Target, a TRASH domain-containing protein from the Bacteroidota/Chlorobiota group: MEVKPLNTVCPVMGNEVDPEGPTIEYNGKVYGFCCPKCAGKFESDPEKYSKNLSEDGTKFLTEIK

Starting antibody Fv, with heavy (H:) and light (L:) chains each numbered sequentially: VH: EVQLVQSGAEVKKPGSSVKVSCKASGGSFRNDDISWVRQAPGQGLEWMGVIYLEGDMDDYAQKFQGRVTITADESTSTAYMELSSLRSEDTAVYYCARGSDYYNTDALHYWGQGTLVTVSS VL: NFMLTQPHSVSESPGKTVTISCTRSSGSISGYYVQWYQQRPGSAPTTVIYRNDQRPSGVPDRFSGSIDSSSNSASLTISGLKTEDEADYYCQSILRGGLQLVFGGGTKLTVL

Structure prediction before any mutation:
Amino acid sequence: MEVKPLNTVCPVMGNEVDPEGPTIEYNGKVYGFCCPKCAGKFESDPEKYSKNLSEDGTKFLTEIK
Amino acid sequence: EVQLVQSGAEVKKPGSSVKVSCKASGGSFRNDDISWVRQAPGQGLEWMGVIYLEGDMDDYAQKFQGRVTITADESTSTAYMELSSLRSEDTAVYYCARGSDYYNTDALHYWGQGTLVTVSS
Amino acid sequence: NFMLTQPHSVSESPGKTVTISCTRSSGSISGYYVQWYQQRPGSAPTTVIYRNDQRPSGVPDRFSGSIDSSSNSASLTISGLKTEDEADYYCQSILRGGLQLVFGGGTKLTVL
Repeated sequence: MEVKPLNTVCPVMGNEVDPEGPTIEYNGKVYGFCCPKCAGKFESDPEKYSKNLSEDGTKFLTEIK
Repeated sequence: EVQLVQSGAEVKKPGSSVKVSCKASGGSFRNDDISWVRQAPGQGLEWMGVIYLEGDMDDYAQKFQGRVTITADESTSTAYMELSSLRSEDTAVYYCARGSDYYNTDALHYWGQGTLVTVSS
Repeated sequence: NFMLTQPHSVSESPGKTVTISCTRSSGSISGYYVQWYQQRPGSAPTTVIYRNDQRPSGVPDRFSGSIDSSSNSASLTISGLKTEDEADYYCQSILRGGLQLVFGGGTKLTVL
């Protein structure tokens, strides 16, 4: 059974998630990405990038300092 | 502050190669990707390729595949673009440009000053 | 792959409003953010719009961006046109699943 990511927009660049693309699990949530570069960036600092998404993973938020 | 400083202008003969350097300061060299974009005289911007060190990734526009090699030296924070088998239509200004995690986007927010490469017989 | 098509040139008088279009040939414009760059003669490009409609610090609010899913296009709108806005303008987006950036062909804005 494939694990479906929670988000529809990429937490790194905000583009549409590639449903055939890589996924990464962080803090019990599965994240999808728009490209392998974004998955790599997320993996290096998942706390930073996970904060860019709304709770339901459908919106790319403005930068939070 | 992010700053990209490129090597100086070059004059090359057809059939030769050119290697342009791009020294980065500020920001995280390893974590940011660096793209190369060229612009022929009076023409538009043309993306050539990218290197992203942290992910060990590179990619090239199909037009340049086989002729362009993009590399980086992390110890000097310098990216390089080498274009081989030069022709007159490769005469252009070559820019390095960098995305920024600050804006969380694939926009190129920082640009080098450009390097003019002239290919003439 | 896809192309981004822009008009070759546009012109308008100072104080007026101009809109520069950017049409995506395949794939949805709304799935991938559009950036806009301004390039003055002899200079490197600078970003005036990112993520469809956001302005970097220092870019005046008379610059705005939008997208239109029905025409599969993006637009850069410059209101209160000034002579210093005379420049070349490029839209840019990305190819799905890859690292590749795609630029539009560019639009020369003349302020008459």

The structures and binding effects below, however plausible, are computed and have not been measured.

## Step 1

What happens with H:D101S/L:Y33H?

Prediction: The pair is harmless but is not kept. Serine gives up a salt bridge to target K48 and a hydrogen bond to Y49, suggesting that these are dispensable. Histidine loses target F60 but hydrogen-bonds to the M13 backbone.

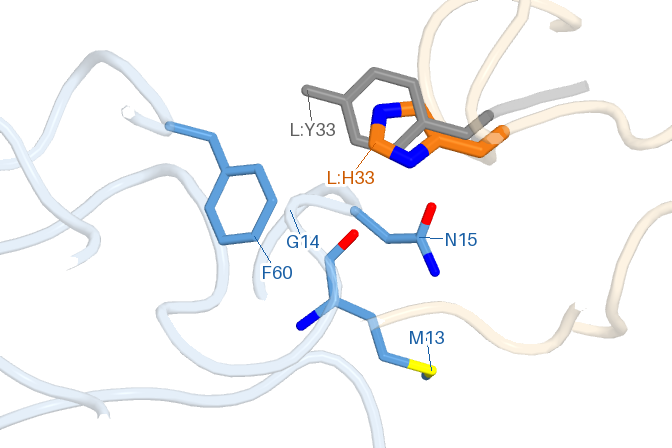
L:Y33H, with the old side chain gray, the new one orange, and target M13, G14, N15 and F60 blue. Each close-up shows one of several predicted models, with close polar atoms joined by dashes; the discussion ignores those that don't recur across predictions.

## Step 2

Does adding a positive charge through L:G31K matter?

Prediction: Modelled binding is essentially unchanged, so the starting design stays. Lysine keeps the backbone hydrogen bond to target E16 and adds a salt bridge. L:G97 meanwhile loses its bond to target C34, perhaps offsetting that gain.

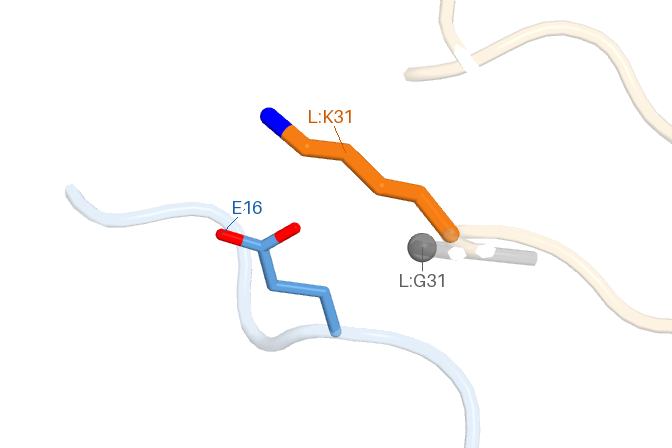
L:G31K beside target E16.

## Step 3

What about replacing two tyrosines, with H:Y102R/L:Y33F?

Prediction: The variant comes out level and is set aside. Neither residue at H:102 engages the target consistently. Phenylalanine at L:33 loses target M13 and F60 but retains G14 and N15, so the hydroxyl appears unnecessary.

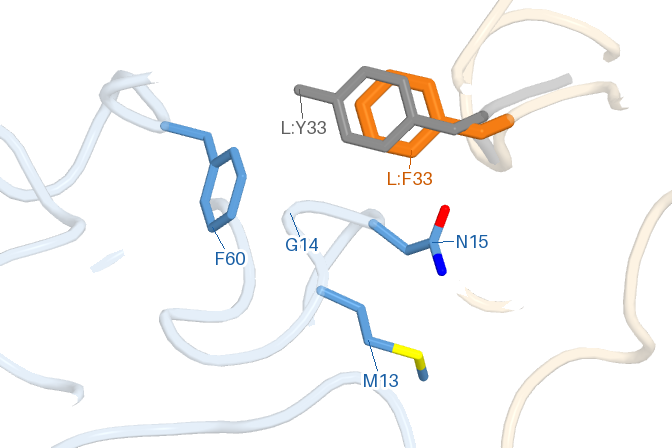
L:Y33F with target M13, G14, N15 and F60.

## Step 4

How does H:Y52H/L:G31D fare?

Prediction: The modelled interface deteriorates. H:Y52 originally rests against target K37 and K41, while L:G31 bonds to the target E16 backbone. The variant cannot be placed reliably on the target, so contacts cannot explain the result.

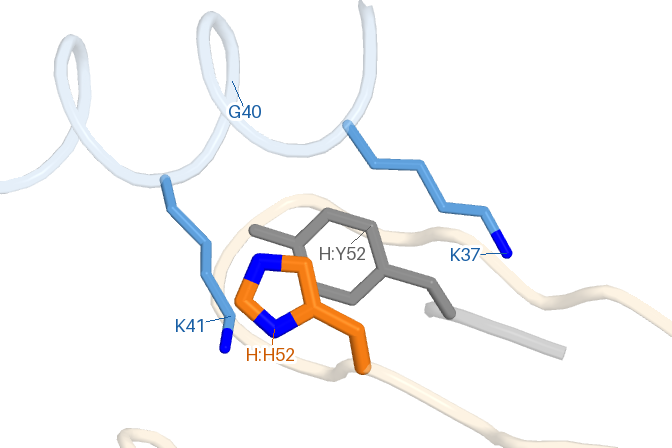
H:Y52H with target K37, G40 and K41.

## Step 5

What follows when L:L99D exchanges a hydrophobic side chain for an acid?

Prediction: This variant is predicted to bind more tightly and becomes the best design so far. Leucine lies against target K37, whereas aspartate only grazes C35, P36 and K37. A negative charge plausibly suits the nearby lysine, although no salt bridge to it appears.

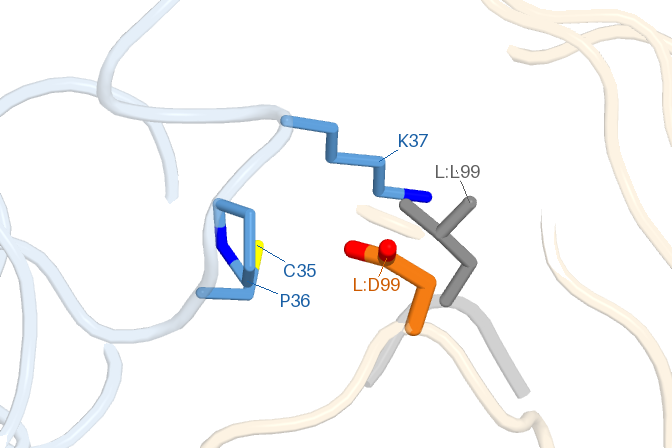
L:L99D near target C35, P36 and K37.

## Step 6

With L:D99 in place, what does H:Y102A/L:R96I do?

Prediction: It is expected to destabilize the complex. Alanine loses the tyrosine's contact with target I64, and isoleucine abandons the arginine's salt bridge to target E16 and contact with D18. Either substitution could be responsible.

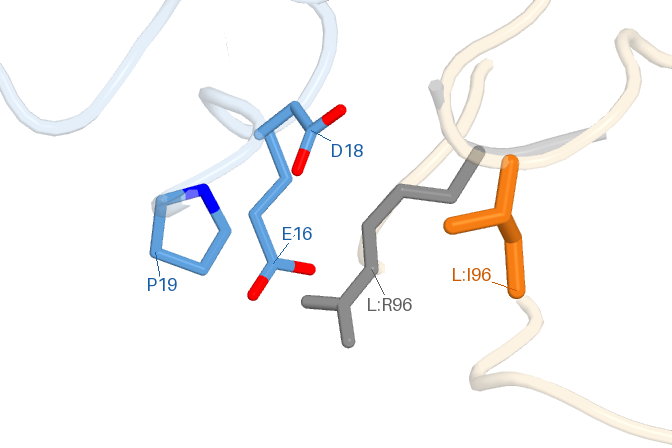
L:R96I with target E16, D18 and P19.

## Step 7

Where does H:N104D/L:G98S land?

Prediction: It comes out ahead, and both substitutions are carried forward. H:104 leaves target F60 for a salt bridge with K48 and a hydrogen bond with Y49, taking both over from H:D101. The serine only brushes target C34 to P36, but nearby L:I94 and L:D99 gain packing with C34 and P36, respectively. The credit cannot be divided.

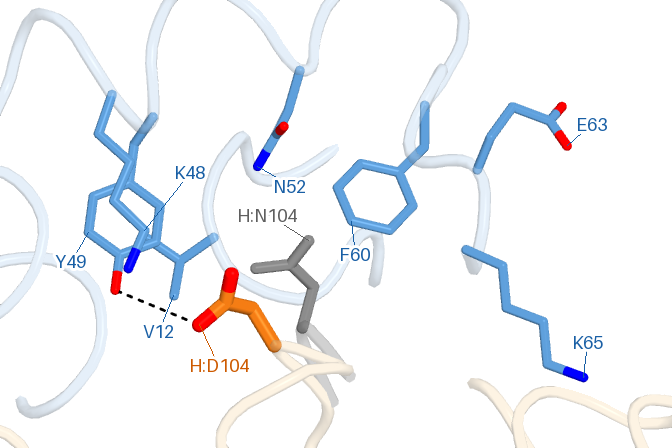
H:N104D among target residues including K48, Y49 and F60.

## Step 8

Suppose H:D33N/H:Y52D relocates an acid: what then?

Prediction: The design is expected to bind more weakly. Neutralizing H:D33 removes salt bridges to target K37 and K41. Both H:D52 and H:E54 now pair with K41, but that may not repay the loss of the original acid, the aromatic ring, or both.

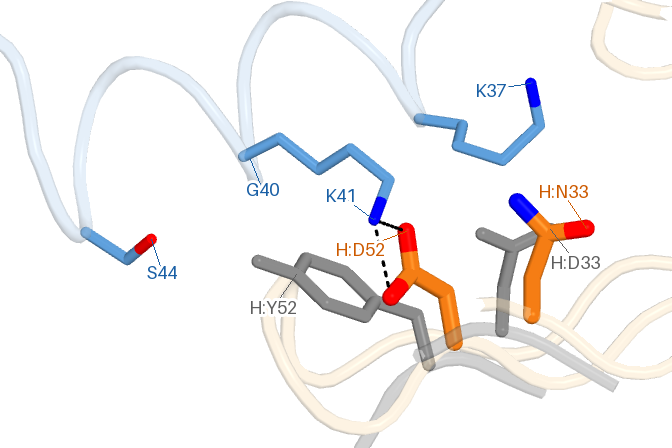
H:D33N/H:Y52D with target K37, G40, K41 and S44.

## Step 9

What is the effect of L:Y33N/L:R96L?

Prediction: The pair is harmful in the model. Asparagine hydrogen-bonds to the target M13 backbone but lacks the ring's packing across M13, G14 and F60. Leucine touches target D18 and C34 but cannot form the E16 salt bridge. Lost aromatic packing is one possible cause.

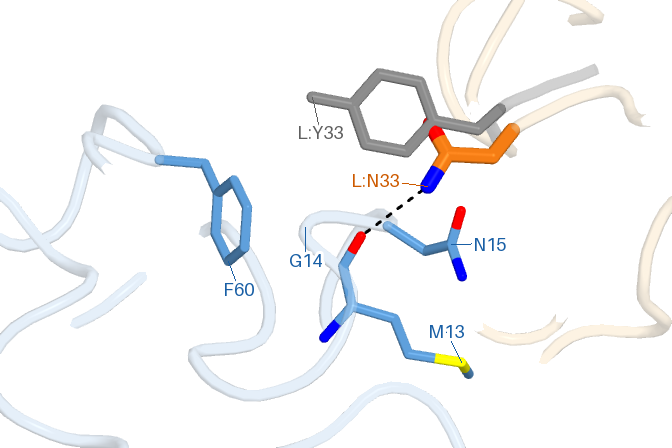
L:Y33N beside target M13, G14, N15 and F60.

## Step 10

Do the conservative substitutions L:Y32F/L:I94L make a difference?

Prediction: The modelled interface improves, and both are kept. L:32 still meets target N15 and E16, and L:94 still meets N15 and C34. Nearby, L:R96 gains packing against target E16 and a hydrogen bond to the V17 backbone. The pair may subtly improve the fit of these loops.

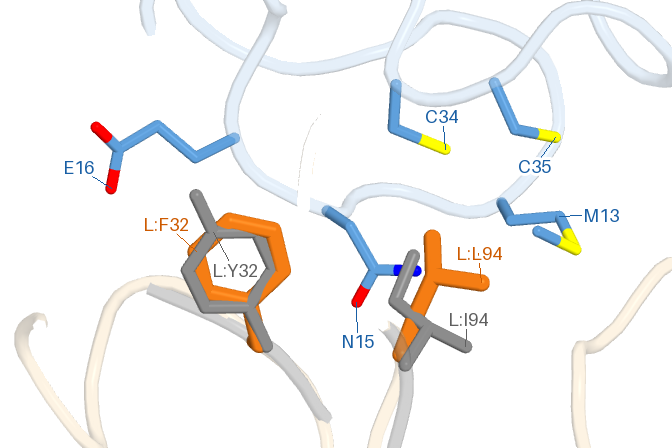
L:Y32F/L:I94L with target M13, N15, E16, C34 and C35.

## Step 11

What if H:D104Y/L:L94G enlarges one side chain and removes another?

Prediction: Computed binding hardly moves, and the pair is not adopted. Tyrosine trades salt bridges to target K41 and K48 for broad packing that includes Y49, F60 and I64, while H:D101 reclaims K48. Glycine loses target N15 and C34, so gains and losses may cancel.

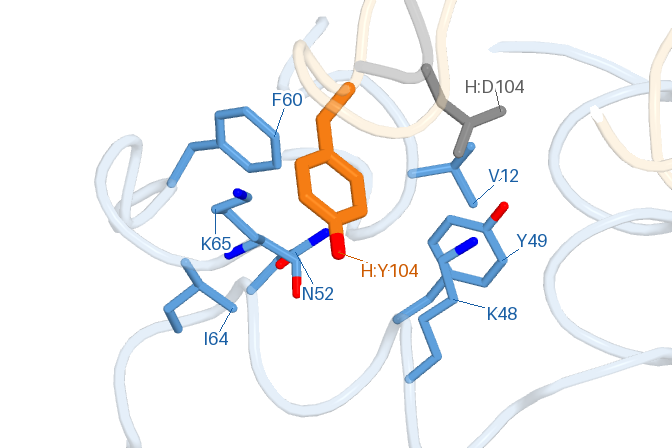
H:D104Y among target residues including K48, Y49, F60 and I64.

## Step 12

How does the complex respond to L:G97E?

Prediction: This single substitution is predicted to destabilize it severely. Glycine's backbone hydrogen bond with target C34 disappears, and glutamate sits against the likewise negative target D18. Charge repulsion and a disturbed backbone fit probably both contribute.

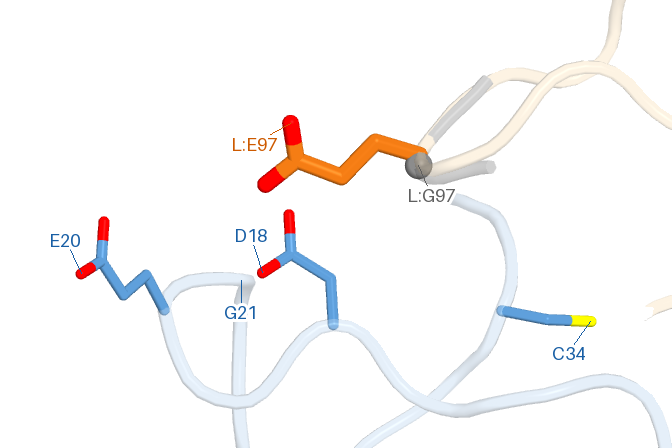
L:G97E near target D18, E20, G21 and C34.

## Step 13

What should we expect from L:L95R/L:D99Y?

Prediction: It falls behind the best design so far. L:95 goes from skimming target C34 to no lasting contact, while tyrosine preserves the aspartate's contacts with target P36 and K37. Those contacts explain little, but the more positive net charge may be unwelcome near target lysines. Heavy-chain salt bridges from H:D33 to target K41 and H:D104 to K48 also vanish.

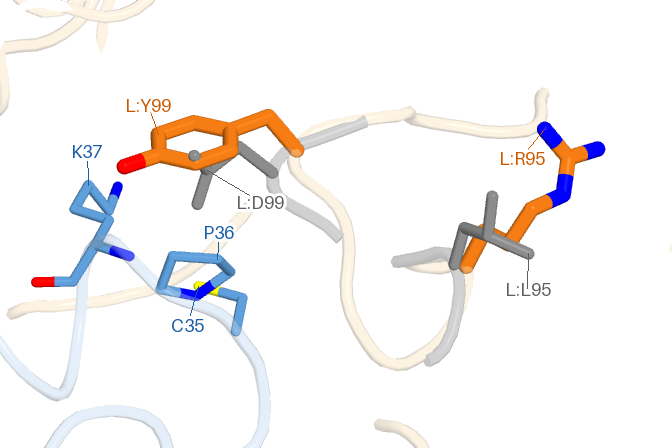
L:L95R/L:D99Y with target C35, P36 and K37.

## Step 14

How do two hydrophobic replacements, L:G31F/L:R96L, compare?

Prediction: The variant is predicted to bind far more weakly. Phenylalanine keeps the backbone bond to target E16, but leucine loses the E16 salt bridge and V17 hydrogen bond. H:D104 also loses its polar links to target K41, K48 and Y49, suggesting a disturbance across the interface.

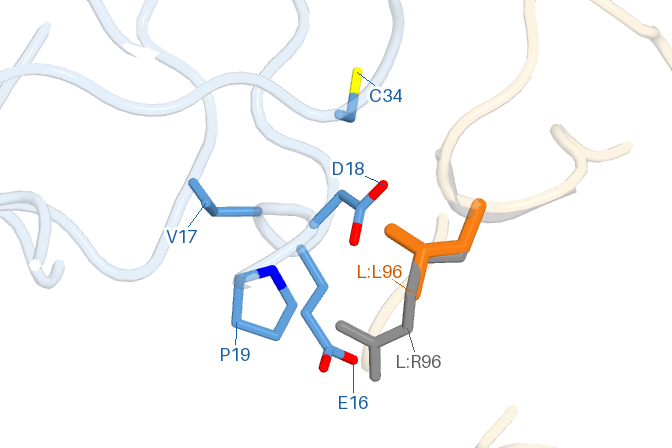
L:R96L with target E16, V17, D18, P19 and C34.

## Step 15

Which way does H:D104V/L:R51Y move the design?

Prediction: The modelled interface deteriorates. Valine touches target V12 and K41 but cannot make the aspartate's salt bridges or side-chain hydrogen bond. Tyrosine at L:51 keeps target F60 and adds T62. The penalty cannot be assigned to either substitution alone.

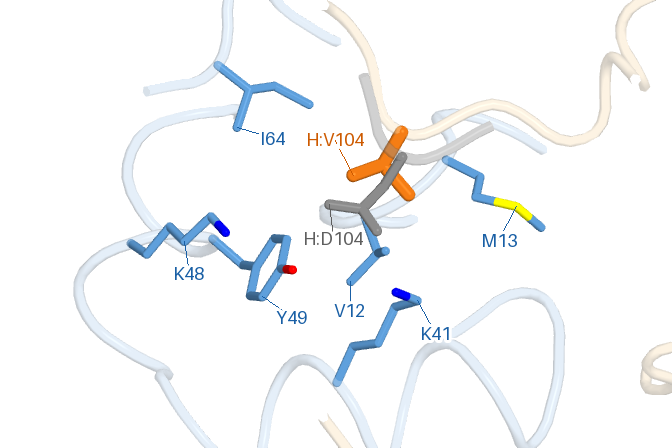
H:D104V with target residues including V12, K41, K48 and Y49.

## Step 16

What does L:R96G do on its own?

Prediction: It is harmless in the model, though arginine is retained. Glycine gives up target E16, V17 and D18 and only brushes C34. Losing the arginine's contacts therefore seems insufficient to explain steps 6, 9 and 14, where the branched hydrophobic replacements or their partner substitutions may be responsible.

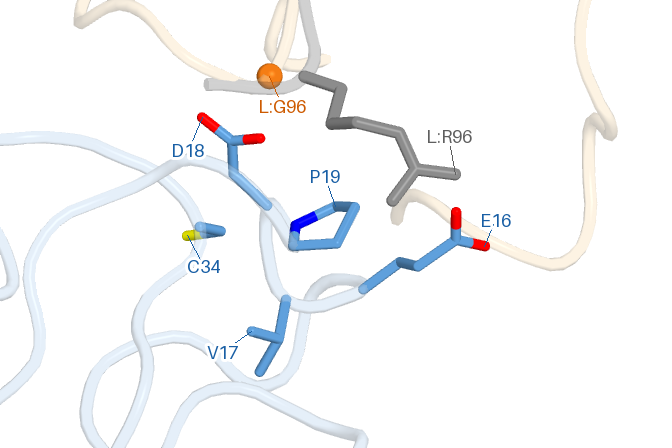
L:R96G beside target E16, V17, D18, P19 and C34.

## Step 17

What comes of H:Y52V/L:Y33N?

Prediction: The pair is predicted to be harmful. Valine contacts target K37 and K41 but loses G40. Asparagine adds hydrogen bonds to target M13 and N15 while surrendering the ring's packing. Together with steps 4, 8 and 9, this suggests that at least one of these rings matters.

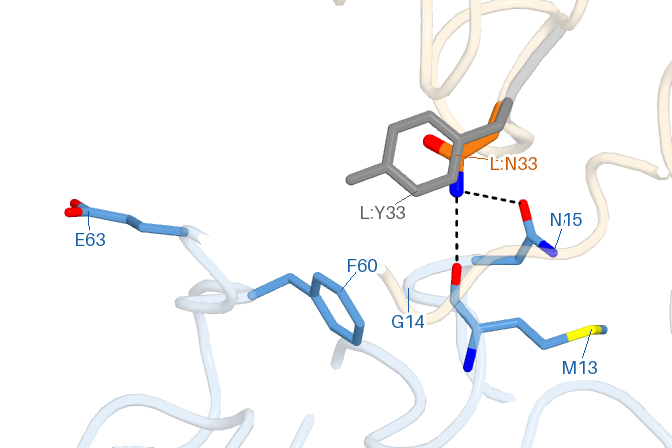
L:Y33N with target M13, G14, N15, F60 and E63.

## Step 18

What if H:D104N restores the original asparagine?

Prediction: The two designs come out about even, and aspartate stays. Asparagine shifts to target F60 and T62, while H:D101 resumes its bonds to target K48 and Y49. The two acids seem able to cover for each other, so the gain in step 7 cannot simply be credited to H:N104D.

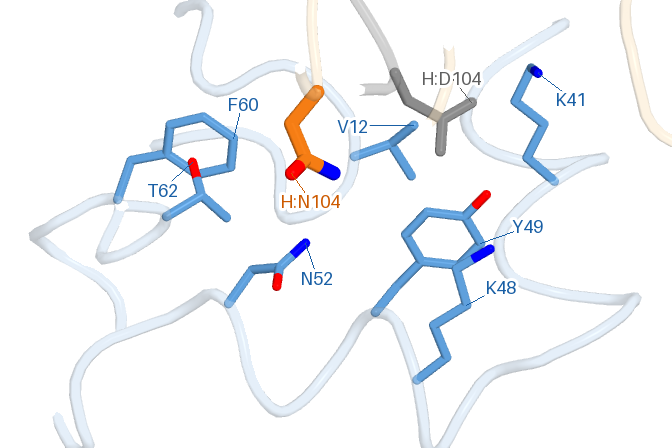
H:D104N among target residues including K48, Y49, F60 and T62.

## What this target wants

The best design overall is that of step 10, carrying H:N104D/L:Y32F/L:I94L/L:G98S/L:L99D. It comes out far ahead of the start in the prediction, with moderate confidence in its modelled interface.

Its sequence: VH: EVQLVQSGAEVKKPGSSVKVSCKASGGSFRNDDISWVRQAPGQGLEWMGVIYLEGDMDDYAQKFQGRVTITADESTSTAYMELSSLRSEDTAVYYCARGSDYYDTDALHYWGQGTLVTVSS VL: NFMLTQPHSVSESPGKTVTISCTRSSGSISGFYVQWYQQRPGSAPTTVIYRNDQRPSGVPDRFSGSIDSSSNSASLTISGLKTEDEADYYCQSLLRGSDQLVFGGGTKLTVL

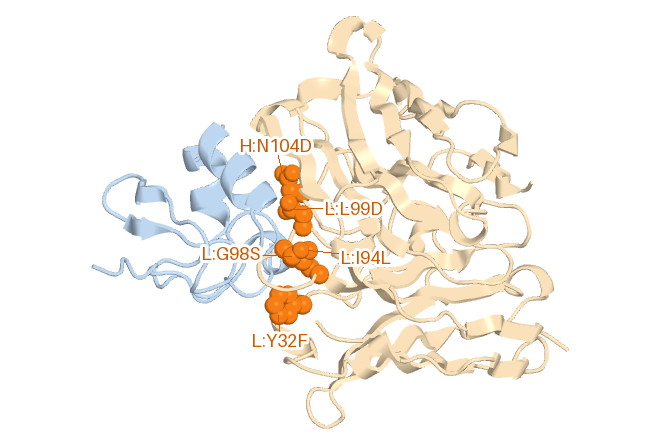
The final complex, with the target pale blue, the binder pale orange and side chains that differ from the start as orange spheres.

The predictions favor acids facing the target's lysines: L:D99 near K37, H:D33 with K37 and K41, and an aspartate at H:104 or H:101 reaching K48 and Y49. They also favor glycine at L:97, bonded backbone to backbone with target C34. The evidence is clearest for L:D99 and L:G97, where single substitutions isolate the effect.

Paired substitutions more tentatively favor tyrosine at H:52 against target G40 and K41, an aromatic ring at L:33 over target G14, and L:F32 with L:L94 around target N15. L:R96, despite its extensive contacts, can give way to glycine.

The predictions argue most clearly against glutamate at L:97, beside target D18. They also suggest caution with branched hydrophobic residues at L:96, and with trading aromatic packing for extra hydrogen bonds.